Scientist: An isoleucine on a strand of NH(3)-dependent NAD(+) synthetase from Pseudomonadota lies at the heart of the site for this 64-residue minibinder.

The target is: MAVDAQCEALSASGLIIADPDVEVFTVGNMKARQRMFAQYAIAGAQDSLVIGTDQAAEALMGFFTKHGDGAADLVPLRGVTKRRVRALGIMLGAPARLITKGPTADLASLQPLRPDEEALGVTYDEIDDFLEGLRVRPDALATILKQYDATAHKCAEPAAPMPASQVRAPAPP

The starting binder is: MSRSRRRRRRRLRRMSAELAEAIIKAIFKIIFNGDNSFVIYIVGDKLLLKVKEFEKLAERLGIP

Predicted structure:
Amino acid sequence: MAVDAQCEALSASGLIIADPDVEVFTVGNMKARQRMFAQYAIAGAQDSLVIGTDQAAEALMGFFTKHGDGAADLVPLRGVTKRRVRALGIMLGAPARLITKGPTADLASLQPLRPDEEALGVTYDEIDDFLEGLRVRPDALATILKQYDATAHKCAEPAAPMPASQVRAPAPP
Amino acid sequence: MSRSRRRRRRRLRRMSAELAEAIIKAIFKIIFNGDNSFVIYIVGDKLLLKVKEFEKLAERLGIP
Repeated sequence: MAVDAQCEALSASGLIIADPDVEVFTVGNMKARQRMFAQYAIAGAQDSLVIGTDQAAEALMGFFTKHGDGAADLVPLRGVTKRRVRALGIMLGAPARLITKGPTADLASLQPLRPDEEALGVTYDEIDDFLEGLRVRPDALATILKQYDATAHKCAEPAAPMPASQVRAPAPP
Repeated sequence: MSRSRRRRRRRLRRMSAELAEAIIKAIFKIIFNGDNSFVIYIVGDKLLLKVKEFEKLAERLGIP
């Protein structure tokens, strides 16, 4: 596998990852990026755009590999909650088996595996509540804000120098 | 150099809610009905949409 060959090359060059959790995370990101290579190679060969299927919850919580499954040319669902995606599916006549609760109730069959709600300590319903401006329990709110702060860089454009002549004037109302 | 690719990227950066909804509807129609007025490839967790089909949607909606 290409990932295995890459791991062997990195090890041969002296990369050592002592923490097993860091190793799993690193290899997982490599796998997502290998999929991204294939996706963009096919898109280029077929004169196509890559459509991401991530929704607002993934963007808020950083549930994607930067420059991996987060890479896309179009992200039509990025500002849409999972509830709203399910509602759109119902309105557009999606079969009931695709609208059932959990990851399969939306376009989830086309999305990567998402973190288990137990591992996060918050549910996707609570994440959607926060995204819609509704009240969430204090522990869920704290977790969401911490996760957002830690991962917000994944959605940002690369940092670039701001030219001195473009020091920003106050934005108009 | 692909000038049409740069123009497509400008549209992507300014995608209106109407264009986003039209793309979502087209994707749902293809996936759920099996009838395909667009050419879409499924590659892992991504969908690939032909540039010509994207341009048809933008023109239909009057979006630059």

How do they meet?

Colleague: That is target Ile51. The binder's second strand pairs with the backbone there and at target Leu49, while its second helix covers a mostly nonpolar surface including target Pro76, Leu88 and Leu92. Every structure and effect here comes from a computed assessment of the interface, not a measurement.

Scientist: What does Leu49→Trp do in the binder's second strand?

Colleague: It ranks worse, so the starting design stays. Binder Leu49 pairs with the backbone of target Leu49 and rests against target Ile51. With tryptophan, the binder cannot be placed reliably, perhaps because the ring is too bulky.

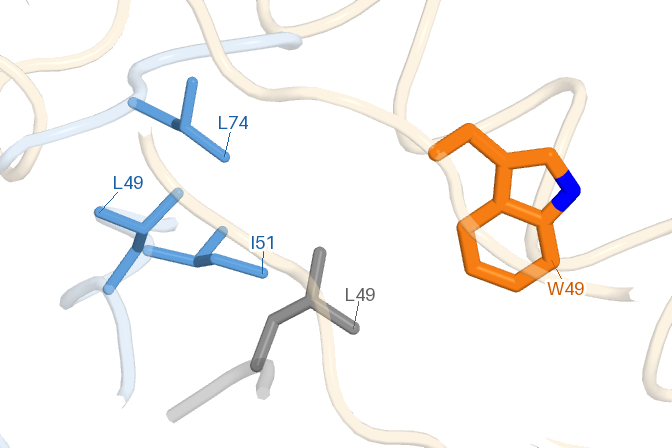
Leu49→Trp on the earlier pose, with the old side chain gray, the new one orange, and target Leu49, Ile51 and Leu74 blue. Each close-up shows one of several predicted models, with close polar atoms joined by dashes; a bond that most other predictions lack is treated as absent in the text.

Scientist: And Leu47→Phe + Leu49→Ile, on the same strand?

Colleague: That ranks far better and becomes the best design so far. Both positions keep their backbone pairing and contact with target Ile51, and Phe47 still meets target Thr53. Binder Ile23, Ile24 and Phe32 gain contacts with target Ile51, Leu88 and Gly89, respectively. A broader ring and a strand-favoring isoleucine may seat the binder more snugly, though their contributions cannot be separated.

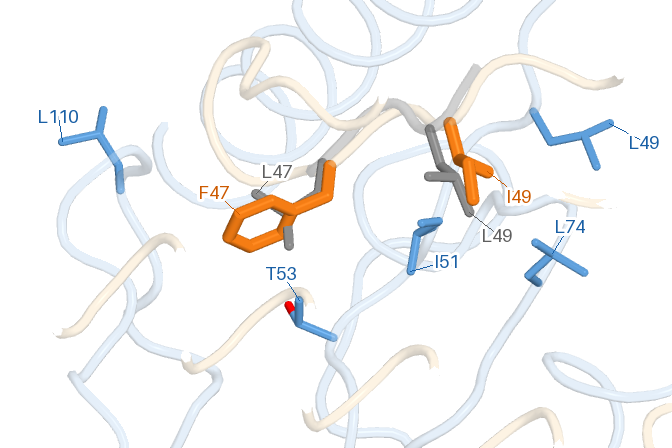
Leu47→Phe + Leu49→Ile beside target Leu49, Ile51, Thr53 and Leu110.

Scientist: Building on that, what about Phe32→Tyr + Asn33→Glu?

Colleague: The ranking is about level, and neither is kept. In the second helix, binder Phe32 touches target Gly89, Leu92 through Pro95, and Leu98. The more polar tyrosine gives up the middle stretch but reaches target Asp106. Binder position 33 has no lasting contact either way.

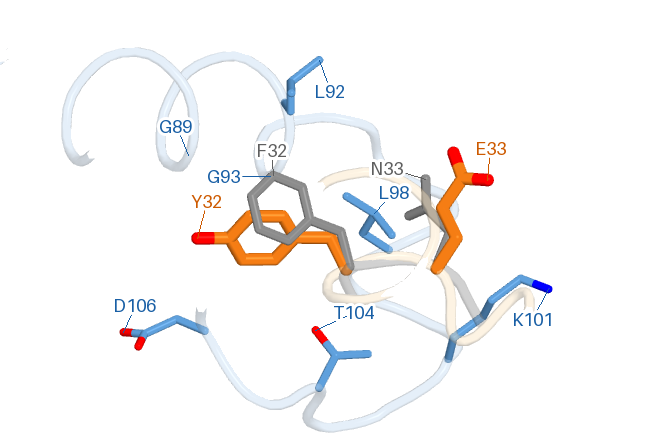
Phe32→Tyr + Asn33→Glu near target Gly89, Leu98 and Asp106, with the old binder on the new pose.

Scientist: How does Leu48→Asn + Phe54→Leu fare?

Colleague: It comes out far behind in the prediction and is dropped. Binder Leu48 nestles among target Ile42, Ala43, Ser48 and Val50, while Phe54, in the binder's third helix, covers target Leu49 and Leu74. The variant has no dependable placement. Burying a polar amide could be costly, as could losing the ring.

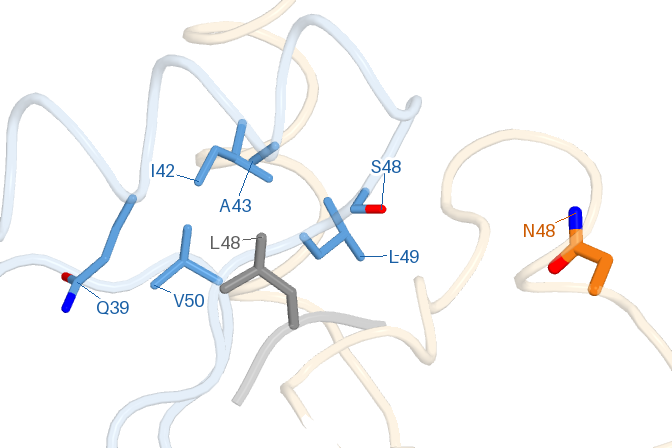
Leu48→Asn on the earlier pose, among target Ile42, Ala43, Ser48 and Val50.

Scientist: What about Lys46→Met + Leu48→Ser?

Colleague: This design ranks far worse and is set aside. Lys46, on the binder's second strand, lies along target Gln39, Val50 and Gly52 and hydrogen-bonds to the backbone of target Asp69. Methionine cannot donate that bond and retains only Gln39. Serine merely grazes the target strand, probably leaving leucine's space unfilled.

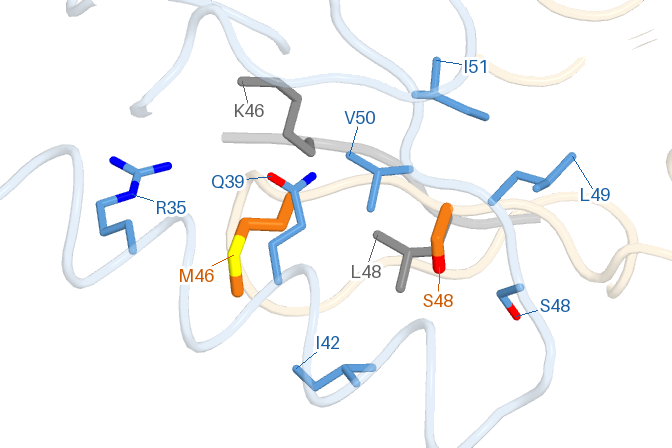
Lys46→Met + Leu48→Ser with target Gln39, Ile42, Ser48 and Val50.

Scientist: And Phe32→Val + Leu48→Val?

Colleague: It falls far behind the best design so far. Binder Val32 reaches only target Ala94, binder Val48 just brushes target Ser48 and Leu49, and the whole binder shifts. Both replacements are nonpolar, which suggests that reach and shape matter too.

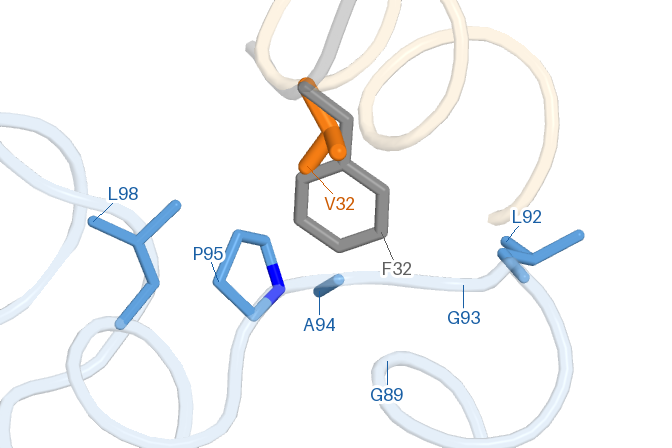
Phe32→Val beside target Leu92, Ala94, Pro95 and Leu98.

Scientist: What does Arg9→Leu do in the first helix?

Colleague: It ranks about the same and is not adopted. Neither side chain holds a contact with the target, although binder Ile31 gains a backbone hydrogen bond with target Arg97.

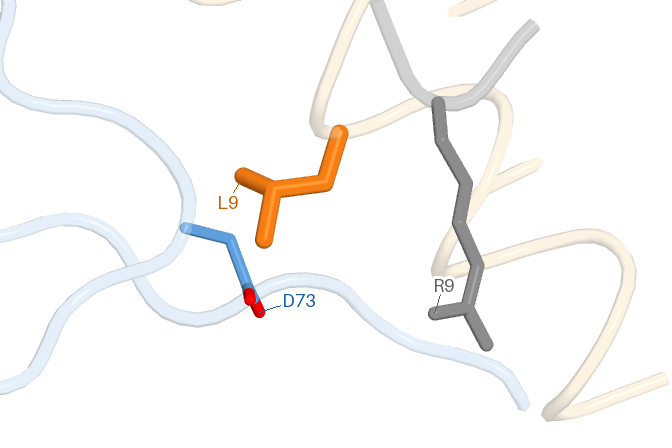
Arg9→Leu and target Asp73, with the old binder on the new pose.

Scientist: How about Lys46→Glu + Phe54→Met?

Colleague: The pair ranks far worse and is discarded. No trustworthy bound arrangement emerges. Glutamate would put a negative charge near target Asp69, and methionine would remove the flat ring over target Leu49 and Leu74. Either could contribute.

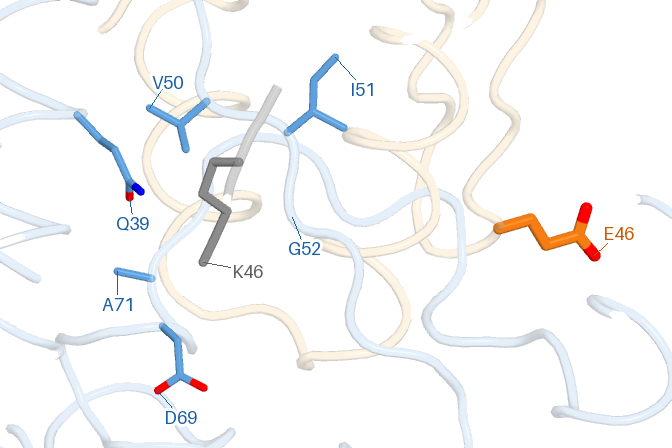
Lys46→Glu on the earlier pose, near target Gln39, Val50 and Asp69.

Scientist: And Lys46→Leu + Lys50→Val?

Colleague: It comes out far behind, so both lysines stay. The prediction cannot settle where this binder sits. Binder Lys50 only skims target Gln46, Asp47 and Ser48, so losing the hydrogen-bonding Lys46 seems the likelier cause, though it is not isolated.

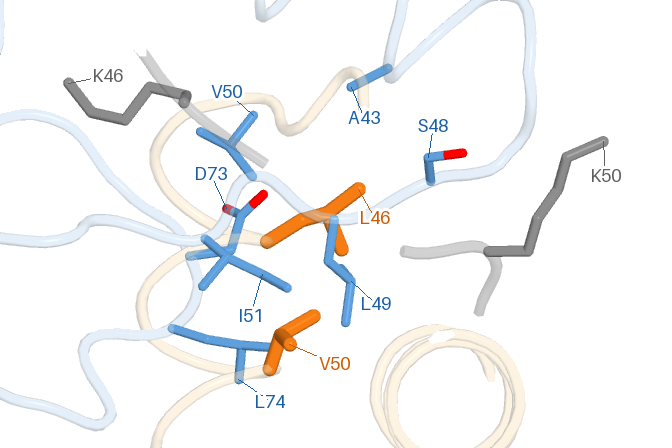
Lys46→Leu + Lys50→Val on the earlier pose, along target Ser48, Leu49, Val50 and Ile51.

Scientist: What happens with Leu12→Val + Met15→Trp?

Colleague: It is roughly a tie, and neither carries forward. In the loop after the binder's first helix, tryptophan keeps methionine's contacts with target Leu74 and Pro76 and adds Val75. The shorter binder Val12 nearly loses target Leu49.

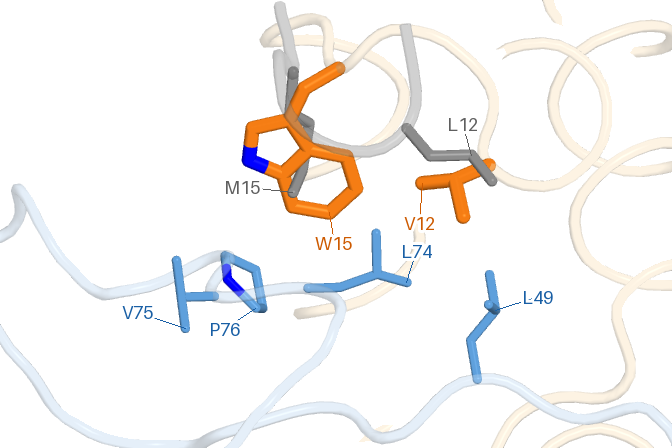
Leu12→Val + Met15→Trp with target Leu49, Leu74, Val75 and Pro76.

Scientist: What about Ile24→Glu + Asp45→Glu?

Colleague: That ranks far worse and is left behind. Binder Ile24, in the second helix, sits against target Pro76, Leu77 and Leu88, while binder Asp45, in the loop between strands, forms a salt bridge with target Arg35 and a hydrogen bond to Gln39. The variant's placement is uncertain. Burying a charge at position 24 looks more disruptive than lengthening an existing acid, but that is an inference.

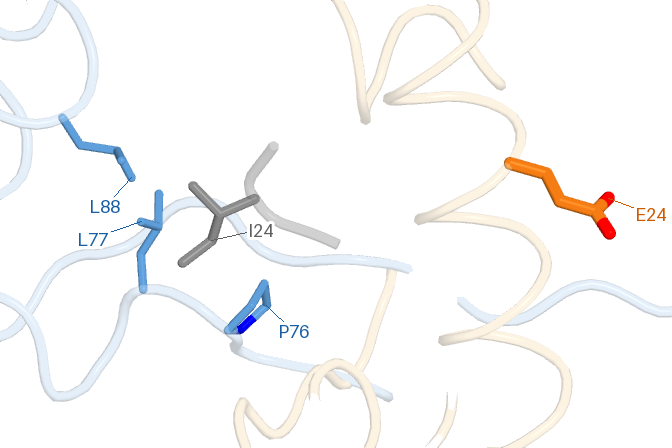
Ile24→Glu on the earlier pose, facing target Pro76, Leu77 and Leu88.

Scientist: And Leu12→Thr + Asp45→Phe?

Colleague: This one comes out behind and is not kept. Phenylalanine leans on target Arg35 and Pro112 but cannot reproduce aspartate's salt bridge or side-chain hydrogen bond. Threonine also lets go of target Leu49. The new nonpolar contact apparently does not repay those losses.

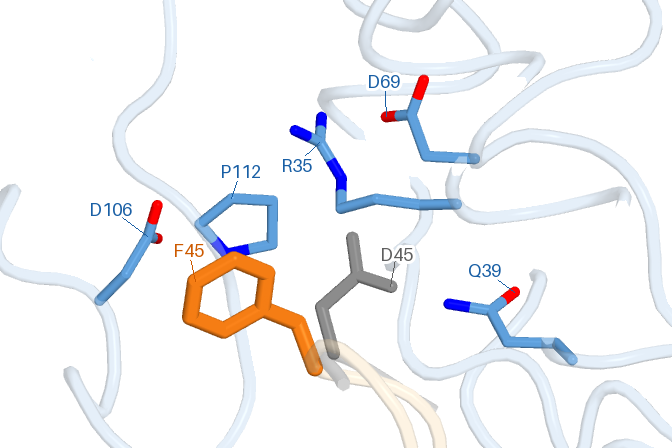
Asp45→Phe near target Arg35, Gln39 and Pro112.

Scientist: What does Leu12→Ile do alone?

Colleague: The ranking hardly moves, so leucine stays. Isoleucine loses target Leu49 and only brushes target Asp73, suggesting that binder position 12 contributes little.

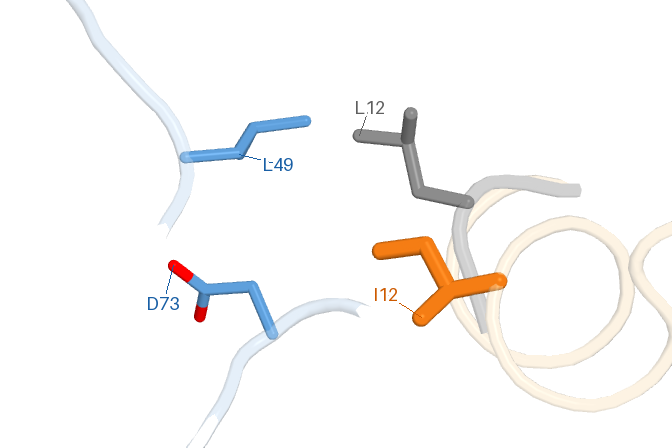
Leu12→Ile with target Leu49 and Asp73.

Scientist: How does Val39→Gly + Ile42→Pro fare?

Colleague: It comes out ahead in the prediction and is now the best design so far. Neither binder position, 39 in a loop or 42 in the first strand, steadily touches the target before or after. Yet binder Lys46 trades contact with target Val50 and Gly52 for hydrogen bonds to target Gln39 and the backbones of Gly68 and Ala71. Glycine frees a backbone and proline restricts it, so the pair may act through the binder's shape.

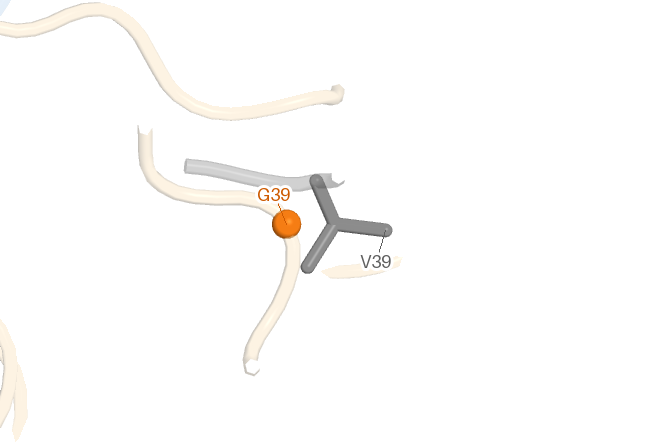
Val39→Gly, with no target residue near enough to draw.

Scientist: And Arg9→Leu on this background?

Colleague: Here it ranks better and is carried forward. Position 9 still makes no lasting contact, but binder Arg13, a helical turn away, now meets target Leu49 and forms a salt bridge with target Asp73. The effect seems indirect and dependent on background, and the contacts do not establish its cause.

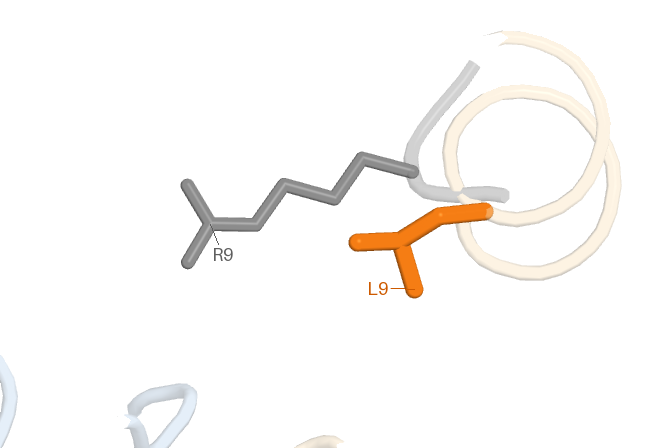
Arg9→Leu, with the old binder on the new pose and no target residue near enough to draw.

Scientist: What about Lys25→Ala + Leu48→Met?

Colleague: The design ranks worse, so neither is retained. In the second helix, alanine preserves lysine's contact with target Leu92. Methionine keeps leucine's partners and adds target Gln39, while binder Val43 stops resting against that glutamine. The longer chain may crowd its neighbor, though the alanine could also matter.

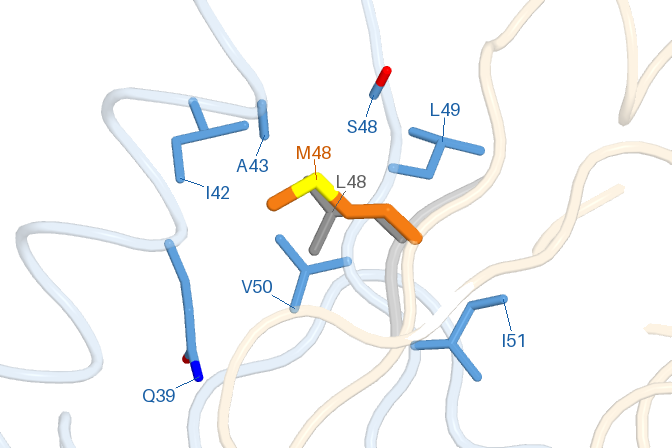
Leu48→Met among target Gln39, Ile42, Ala43 and Val50.

Scientist: And Ile23→Phe + Val43→Gln?

Colleague: It lands far behind and is dropped. In the second helix, phenylalanine keeps target Ile51 and Pro76 and adds Leu74. In the first strand, glutamine preserves valine's contacts with target Gln39 and Ile42. Binder Arg13 loses target Leu49 and Asp73, but the contacts do not clearly explain so large a fall.

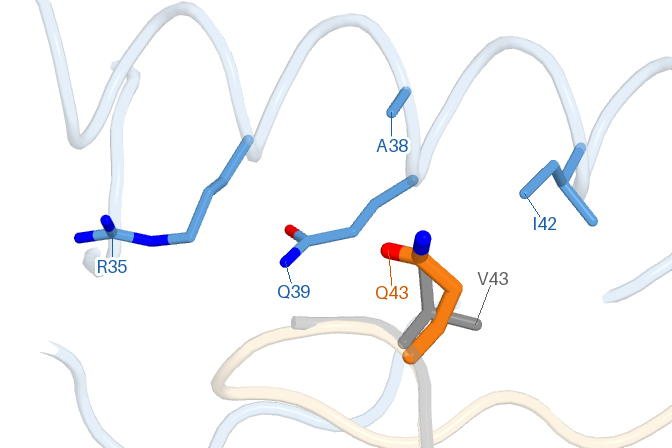
Val43→Gln beside target Arg35, Ala38, Gln39 and Ile42.

Scientist: What comes of Arg13→Leu + Ala20→Arg?

Colleague: It ranks level with the best design so far, which stays. Leucine keeps target Leu49 and Leu74 but loses the salt bridge to Asp73. Binder Arg20, in the second helix, still touches target Pro76 and adds hydrogen bonds to the target backbone at Pro76 and Arg78. The changes may offset each other, or both may matter little.

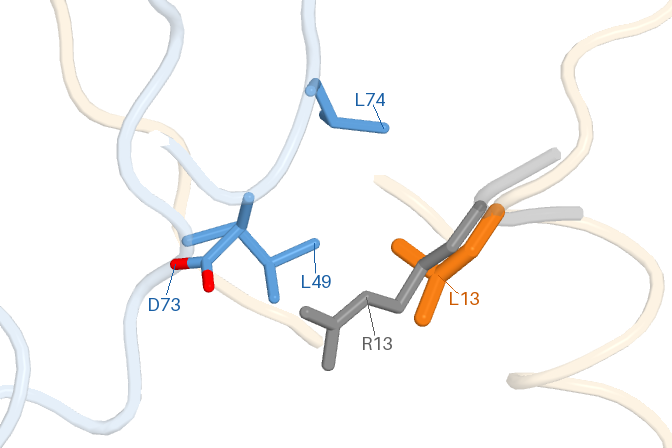
Arg13→Leu with target Leu49, Asp73 and Leu74.

Scientist: How about Phe28→Leu + Lys46→Leu?

Colleague: That ranks far worse and is not adopted. Binder Phe28, in the second helix, spans target Val85, Leu88, Gly89, Leu92 and Leu107, and leucine misses Val85 and Gly89. Binder Leu46 touches only target Gln39, without lysine's hydrogen bonds. Both losses plausibly count.

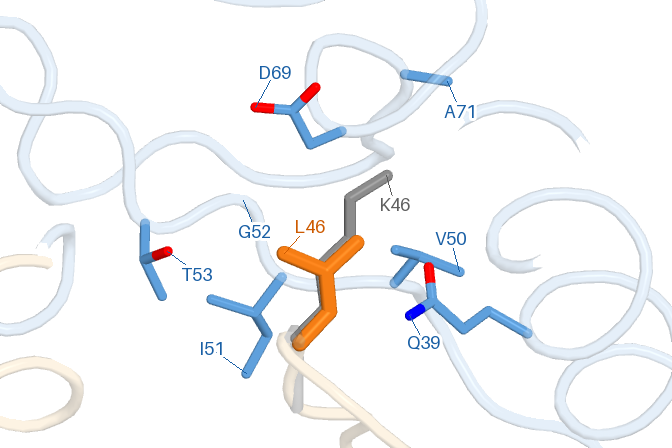
Lys46→Leu near target Gln39, Val50, Asp69 and Ala71.

Scientist: Which design is best overall?

Colleague: The one carrying Arg9→Leu + Val39→Gly + Ile42→Pro + Leu47→Phe + Leu49→Ile. It ranks far better than the start, and its interface is predicted with confidence.

Its sequence is: MSRSRRRRLRRLRRMSAELAEAIIKAIFKIIFNGDNSFGIYPVGDKFLIKVKEFEKLAERLGIP

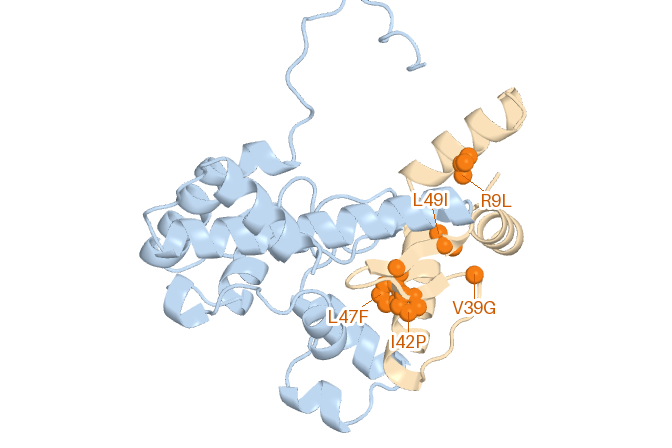
The final complex, with the target pale blue, the binder pale orange and side chains that differ from the start as orange spheres.

Scientist: So what does this target want from a binder?

Colleague: The predictions favor a strand paired with target Leu49 and Ile51, carrying phenylalanine at binder position 47 together with isoleucine at 49. Between them, they favor leucine at 48 against target Ile42, Ala43 and Val50. At the polar end, binder Lys46 donates hydrogen bonds to the target loop around Asp69, and binder Asp45 meets target Arg35. Every design replacing binder Asp45, Lys46 or Leu48 falls behind, though always alongside another mutation.

On the binder's helices, the predictions favor nonpolar Ile23 and Ile24 around target Pro76, aromatic rings at 28 and 32 near target Gly89, and Phe54 over target Leu49 and Leu74. Binder positions 12 and 15 look more tolerant, and positions away from the interface can help indirectly. The predictions argue against tryptophan at binder position 49 and, less certainly because those mutations come in pairs, against small or polar residues at 48, an acid at 24, and an acidic or nonpolar residue in place of Lys46.